The target is a DUF2277 domain-containing protein.

Target sequence: MCRNIKPLFNFEPPASKNEMHDAALQFVRKISGYTHPSKANEAAFDDAVADIERVVKRLLKELETDAPKRDREVLIARAREKAKLRYAPRVEA

Starting nanobody sequence: QVQLVESGGGLVQAGGSLRLSCAASGFTSPPSETRWYRQAPGKEREWVAAIDLGDDDTYYADSVKGRFTISRDNAKNTVYLQMNSLKPEDTAVYYCNVLKLRKYGPGEDYWGQGTQVTVSA

A model of the two together, with the target as the first chain:
């Protein structure tokens, strides 16, 4: 079964070409039912991946947010900080 | 046999300029994206700029926007980082990172050895 497509918006660095390509490829694999195209279907499959990748790139460029940019290392550090804060004095809900 | 060779680093006074180069060789198919990172002593590596080699779109970290420009020379398989209005906080080892797509599998990335940039007050 194909991997779940991960969110790509609002990362620093921005989503790489590899990440956008992987998302597009996973989508085309799921919809078409092919992990790899036959020789006869190669052009149609590859063109679909390329077109979807282009749409993904446009979407990510046009979306806006006030949220801080995400980074895998930053997300890990935030989880560690939240763990620390639950030991600090504060009002529990 | 992939090789990335960074060059152009050095010592410069604040307000000065440097141009870094990342020359790529040995790729069996064209790379898809080049990125610049930097790492200052005692700090984590941070992203600086990127160029999409398919359409020449460019991207910059907020800390360098308006001062740094990434570009390429297709004839020489070389990507440049023009760094203007340099500040002491730009002092770091600068690394070139090149991404290569694979049609039906995970992409690959390659790193250069880095070039030192030192900006004196």
């Amino acid at each position: 079964m194909c991997r779940n497509i991960k969110p790509l918006f609002n990362f620093e660095p921005p989503a790489s070409k590899n990440e956008m390509h992987d998302a597009a490829l996973q989508f085309v694999r799921k919809i078409s039912g092919y992990t790899h195209p036959s020789k006869a279907n190669e052009a149609a499959f590859d063109d679909a991946v390329a077109d979807i990748e282009r749409v993904v790139k446009r979407l990510l460029k046009e979306l806006e947010t006030d949220a801080p940019k995400r980074d895998r290392e930053v997300l890990i550090a935030r989880a560690r900080e939240k763990a620390k804060l639950r030991y600090a004095p504060r009002v529990e809900a | 046999q992939v090789q990335l060779v960074e060059s152009g680093g050095g010592l410069v006074q604040a307000g000065g300029s440097l141009r870094l180069s990342c020359a790529a060789s040995g790729f069996t198919s064209p790379p898809s994206e080049t990125r610049w990172y930097r790492q200052a002593p005692g700090k984590e590596r941070e992203w600086v700029a990127a160029i999409d080699l398919g359409d020449d779109d460019t991207y910059y970290a907020d800390s360098v926007k308006g001062r740094f420009t990434i570009s390429r020379d297709n004839a020489k398989n070389t990507v440049y980082l023009q760094m203007n209005s340099l500040k002491p906080e730009d002092t770091a080892v600068y690394y070139c990172n090149v991404l290569k797509l694979r049609k039906y599998g995970p992409g690959e990335d390659y790193w250069g050895q880095g070039t030192q940039v030192t900006v004196s007050a």

All structures and shifts in binding described here come from computation, not from measurement.

What does Y59I, in the nanobody's CDR2, do to the starting design?

Result: The change is predicted to be neutral. Isoleucine rests against target P14 as tyrosine does, which suggests that this contact needs no aromatic ring. The starting design remains the current lead.

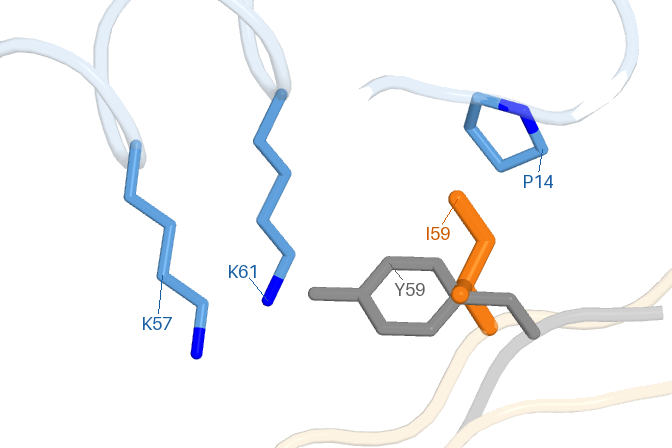
Y59I near target P14, K57 and K61, with the old side chain gray, the new one orange and target residues blue. These views use one predicted model apiece and draw its polar contacts as dashes; only those that persist from model to model count as bonds in the text.

How does the CDR3 pair K103S/Y104W fare?

Result: The modelled interface deteriorates. In the current lead, K103 forms salt bridges with target E42 and D46, while Y104 lies against target H36, P37 and F45 and hydrogen-bonds to D46. The new design cannot be placed reliably, so neither change can be singled out.

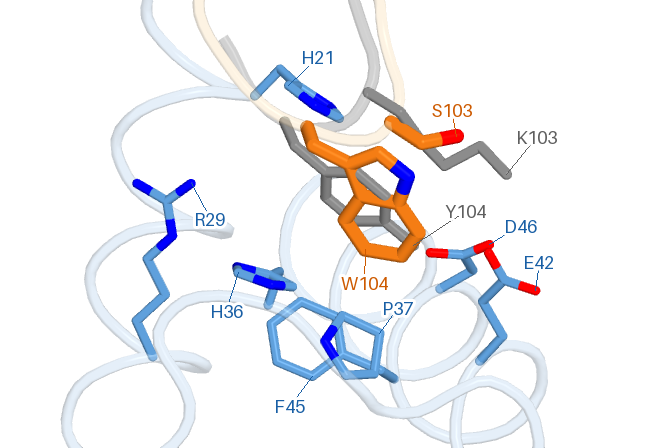
K103S/Y104W amid target H21, H36, P37, E42, F45 and D46.

What if S32A/Y104F removes a hydroxyl from both CDR1 and CDR3?

Result: Affinity is expected to stay about the same. Binder A32 still meets target K17. F104 keeps target H36 and P37 and gains L25, but gives up F45 and the hydrogen bonds to R29 and D46. Neither hydroxyl appears essential here, and the current lead stands.

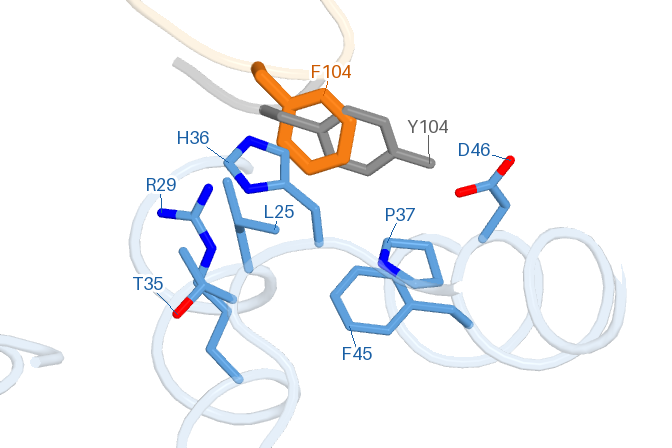
Y104F among target L25, R29, H36, P37, F45 and D46.

What comes of E33L/Y59Q?

Result: This design is predicted to diminish binding sharply. Leucine cannot make the hydrogen bond from binder E33 to the backbone of target K17, and glutamine removes the ring that lies on target P14. Either loss could matter, but the modelled arrangement is too uncertain to tell.

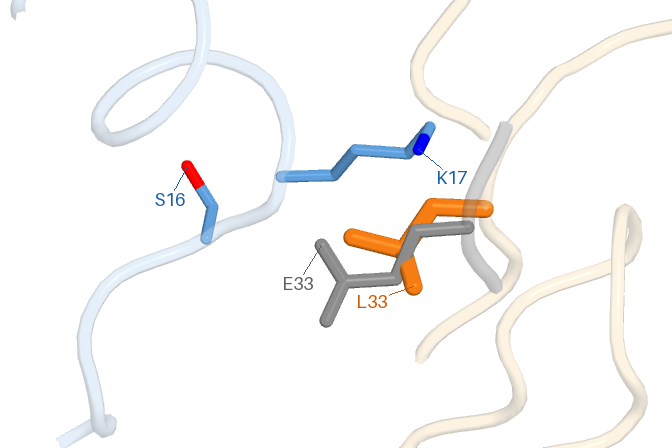
E33L beside target S16 and K17.

How does the interface respond to D57S/L101H?

Result: The pair is predicted to be deleterious. Binder D57 forms salt bridges with target K57 and K61, whereas serine finds no lasting partner. In CDR3, H101 keeps target H21 but loses leucine's contacts with K17 and N18, and binder E33 stops packing against K17. Lost charge pairing and thinner packing may both contribute.

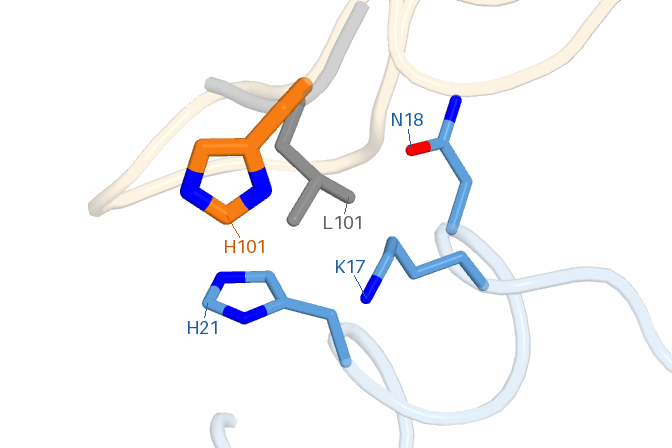
L101H next to target K17, N18 and H21.

What happens when G107E gives a CDR3 glycine an acidic side chain?

Result: It is expected to reduce affinity. The glycine only grazes target N18, and the new design has no dependable placement, so contacts do not explain the outcome. The loop may need glycine's small size or flexibility.

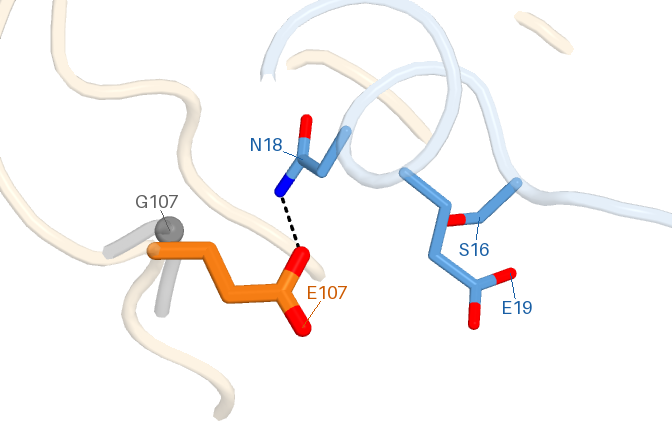
G107E with target S16, N18 and E19.

What about E33L/K103F, which makes both charged residues hydrophobic?

Result: The modelled interface deteriorates badly, leaving no trustworthy pose. The new side chains can supply neither E33's hydrogen bond to the target K17 backbone nor K103's salt bridges to target E42 and D46. E33L again accompanies a large drop, though it has not been tested alone.

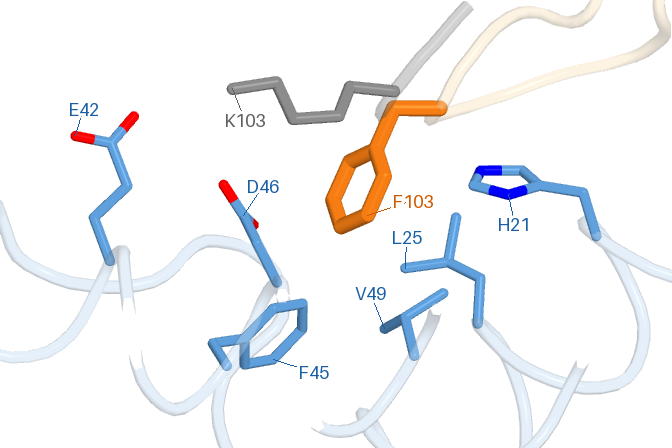
K103F, laid onto the earlier design's pose, near target H21, E42, F45 and D46.

How does L99K/Y104V compare with the current lead?

Result: It is predicted to diminish binding. Lysine puts a charge where binder L99 meets target N18, and valine removes the ring lying against target H36, P37 and F45. With no reliable structure for this design, the cause stays open.

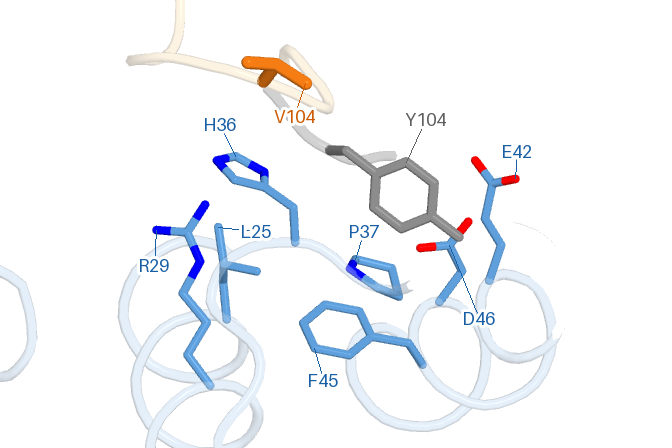
Y104V surrounded by target R29, H36, P37, F45 and D46.

What does L101P/K103S do in CDR3?

Result: The pair is predicted to boost binding and becomes the current lead. The contacts hardly explain why: P101 merely brushes target N18, and S103 trades lysine's salt bridges for a light touch on target H21 and L25. Binder E108 does gain a backbone hydrogen bond to target N18. Proline restricts the backbone and may favor a useful loop shape, but the credit belongs to the pair.

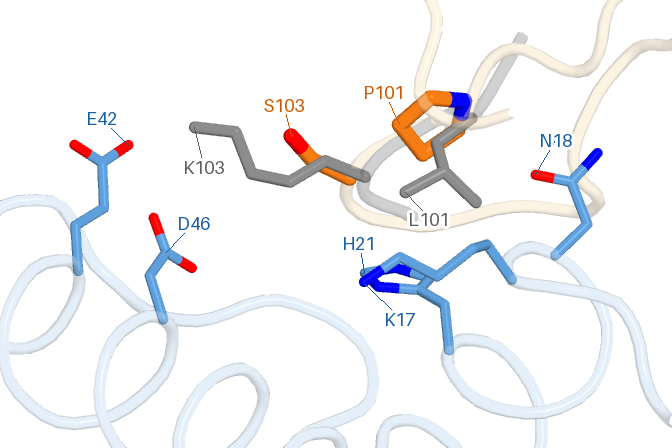
L101P/K103S with target K17, N18, H21, E42 and D46.

Building on that design, what is the effect of D57E/S103L?

Result: Affinity is expected to fall steeply. Binder E57 keeps the salt bridge to target K61 but loses the one to K57, while L103 gains a backbone hydrogen bond to target H21. The shorter aspartate may fit the lysines better, although the leucine could share the blame.

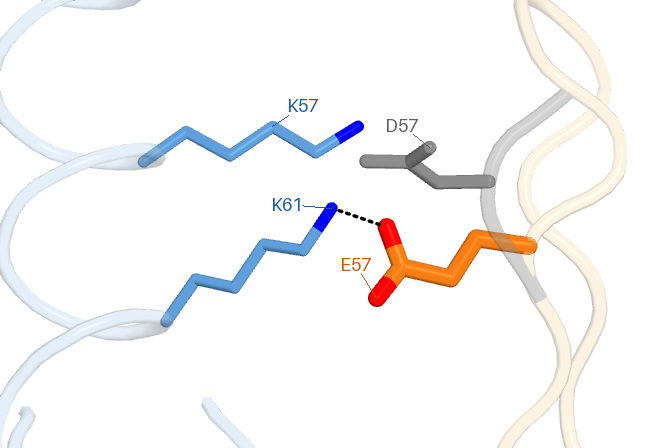
D57E facing target K57 and K61.

Where does L99D/Y104F take the current lead?

Result: These changes are predicted to be deleterious. D99 sits more closely against target N18, while F104 retains target H36, P37 and F45 but loses the hydrogen bonds to R29 and D46. Y104F was tolerated in an earlier pair, so the new charge may be responsible, though the loop has since changed.

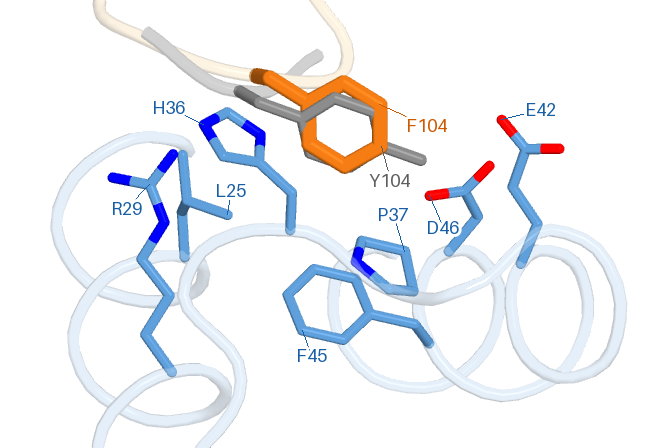
Y104F alongside target R29, H36, P37, F45 and D46.

What follows from S32D alone?

Result: The modelled interface deteriorates. Binder D32 still contacts target K17, but its negative charge lies close to target E53. Binder K65 also ends up near target K69. Repulsion between like charges plausibly outweighs any attraction to K17.

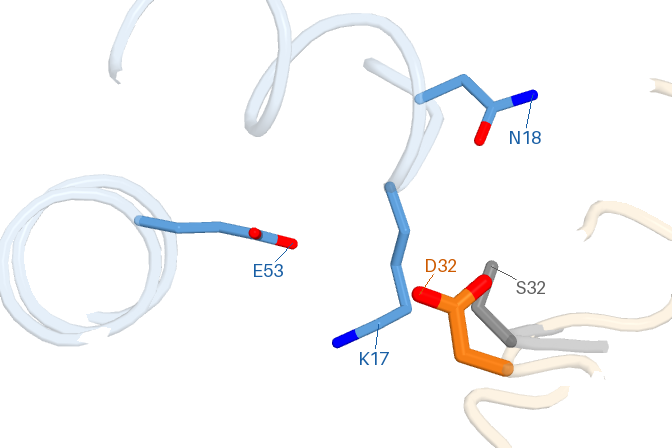
S32D near target K17, N18 and E53.

How does E33V/Y104F turn out?

Result: It is expected to reduce affinity greatly, and no convincing bound arrangement emerges. Binder E33 nestles against target S16 and K17 and hydrogen-bonds to the K17 backbone, which valine's side chain cannot do. Phenylalanine also lacks the hydroxyl that reaches target D46. Each design with a hydrophobic residue in place of E33 falls far, suggesting that the glutamate matters, though each carries another change.

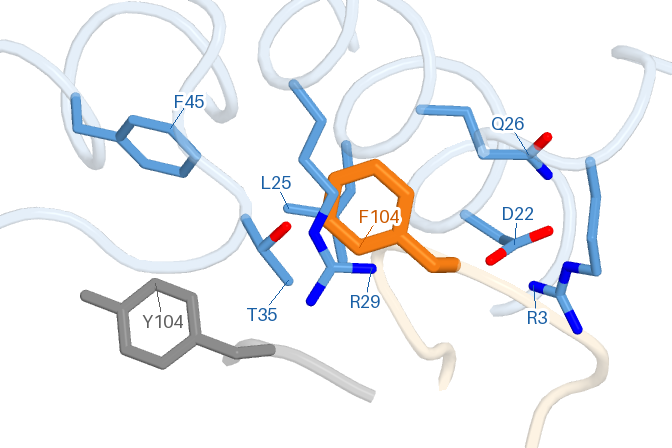
Y104F, laid onto the earlier design's pose, with target L25, R29, T35 and F45.

What do the CDR3 changes L99Q/G105L bring?

Result: They are predicted to be beneficial, and both join the current lead. Where leucine only skims target S16 and N18, Q99 hydrogen-bonds to S16 and the N18 backbone. A neutral amide may suit this polar spot better than the charged residues tried earlier. L105 adds a backbone hydrogen bond to target H21. Nearby, binder P101 now meets target H21, S103 takes over Y104's side-chain hydrogen bond to target D46, and Y104 reaches target E42. Either change could drive this adjustment.

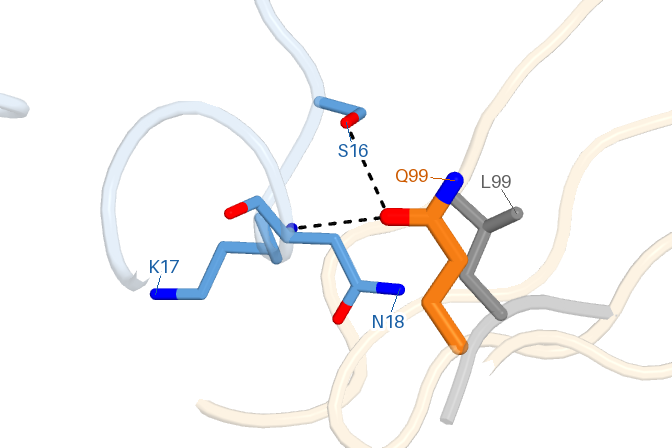
L99Q beside target S16, K17 and N18.

What if Y59Q/Y104G replaces both of these tyrosines?

Result: Predicted binding is essentially unchanged, so the current lead stays. Q59 still lies on target P14. G104 loses the ring's contacts with target P37, E42 and F45 but preserves the backbone hydrogen bonds to R29 and D46. In this version of the loop, the backbone may do much of the work.

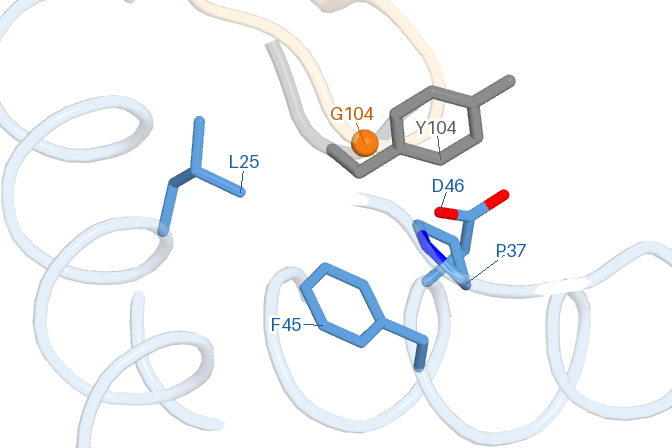
Y104G near target L25, P37, F45 and D46, with the old binder laid onto the new pose.

How does D55N/K100N affect the complex?

Result: The pair is predicted to be strongly deleterious. Asparagine cannot reproduce the salt bridge from binder D55 to target K57, whereas binder K100 has only a glancing contact with target N18 to lose. That points toward D55N, but the new pose is uncertain and K100 could help shape CDR3.

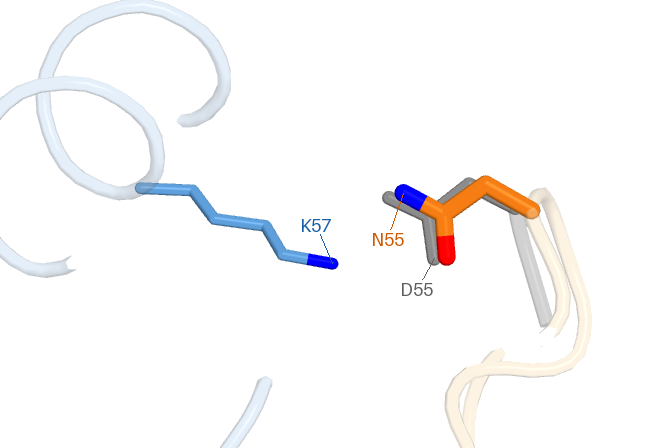
D55N, laid onto the earlier design's pose, by target K57.

What does Y104W do on its own?

Result: It is expected to enhance affinity, and this design becomes the current lead. Tryptophan keeps the backbone hydrogen bonds to target R29 and D46 and the packing against P37, E42 and F45, and it adds H36. Its broader ring probably covers this patch more fully. The same change fared worse alongside K103S in the starting design, so its value seems to depend on the surrounding loop.

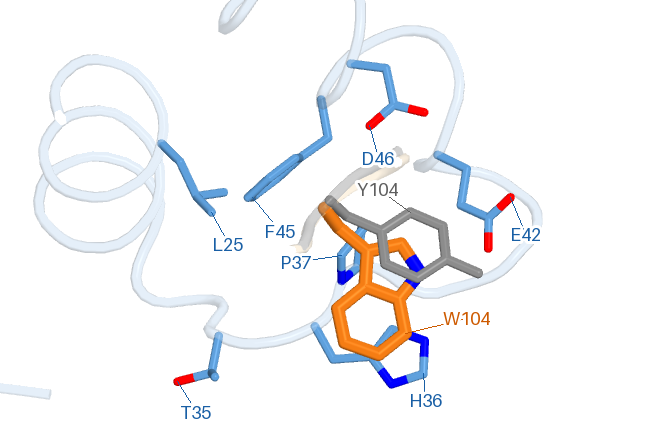
Y104W among target H36, P37, E42, F45 and D46.

What happens when E108D shortens an acidic side chain in CDR3?

Result: The modelled interface deteriorates severely, and the nanobody shifts on the target. D108 loses the backbone hydrogen bond to target N18. Binder K100 picks one up, but Q99 releases the N18 backbone, P101 leaves target H21, and S103 no longer bonds to target D46. Glutamate's extra length appears to help hold the whole loop in place.

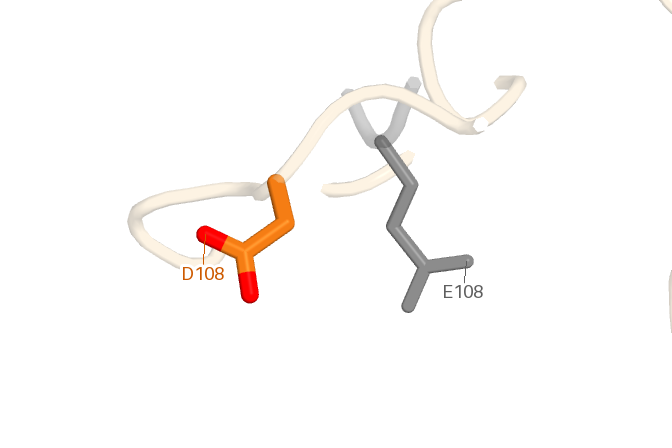
E108D, with the old binder laid onto the new pose and no target residue near enough to draw.

What is the effect of D57N in CDR2?

Result: This change is predicted to diminish binding greatly. Asparagine is about the size of aspartate but uncharged, and the salt bridges to target K57 and K61 give way to a faint contact with K61. Because the change comes alone, it is good evidence that the charge matters here.

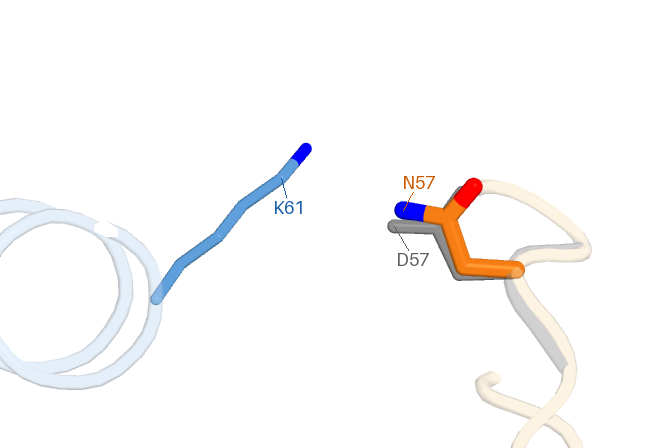
D57N near target K61, with the old binder laid onto the new pose.

The best design overall carries L99Q/L101P/K103S/Y104W/G105L. It is predicted to bind far better than the starting nanobody, and its interface is modelled with confidence.

Final sequence: QVQLVESGGGLVQAGGSLRLSCAASGFTSPPSETRWYRQAPGKEREWVAAIDLGDDDTYYADSVKGRFTISRDNAKNTVYLQMNSLKPEDTAVYYCNVQKPRSWLPGEDYWGQGTQVTVSA

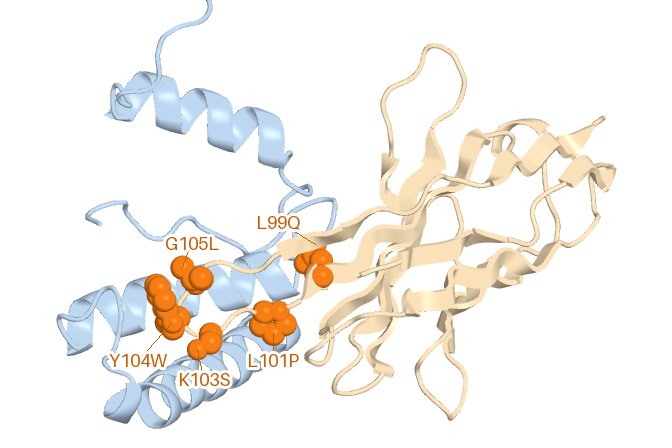
The whole final complex, with the target pale blue, the binder pale orange and side chains that differ from the start as orange spheres.

Against this target, the predictions favor binder aspartates at 52, 55 and 57, facing the target lysines K17, K57 and K61. They also favor keeping binder E33 at the target K17 backbone, with a small, uncharged neighbor at 32. Binder W47 and Y59 cover the target loop around P14, and position 59 tolerates isoleucine or, in one setting, glutamine.

In CDR3, the favored combination has glutamine at 99 for target S16 and N18, proline at 101 against H21, serine at 103 for D46, and leucine at 105, whose backbone bonds to H21. Within that loop, tryptophan is preferred at 104, spanning target H36, P37, E42 and F45. Binder G107 and E108 are best kept, with their backbones bonding to target D22 and N18 respectively.

The predictions argue against adding an acid at binder position 32 or 107, neutralizing D57 or shortening E108. Less directly, since the evidence comes from paired changes, they also discourage a hydrophobic residue at 33, a charge at 99, a longer acid at 57 and loss of the charge at 55.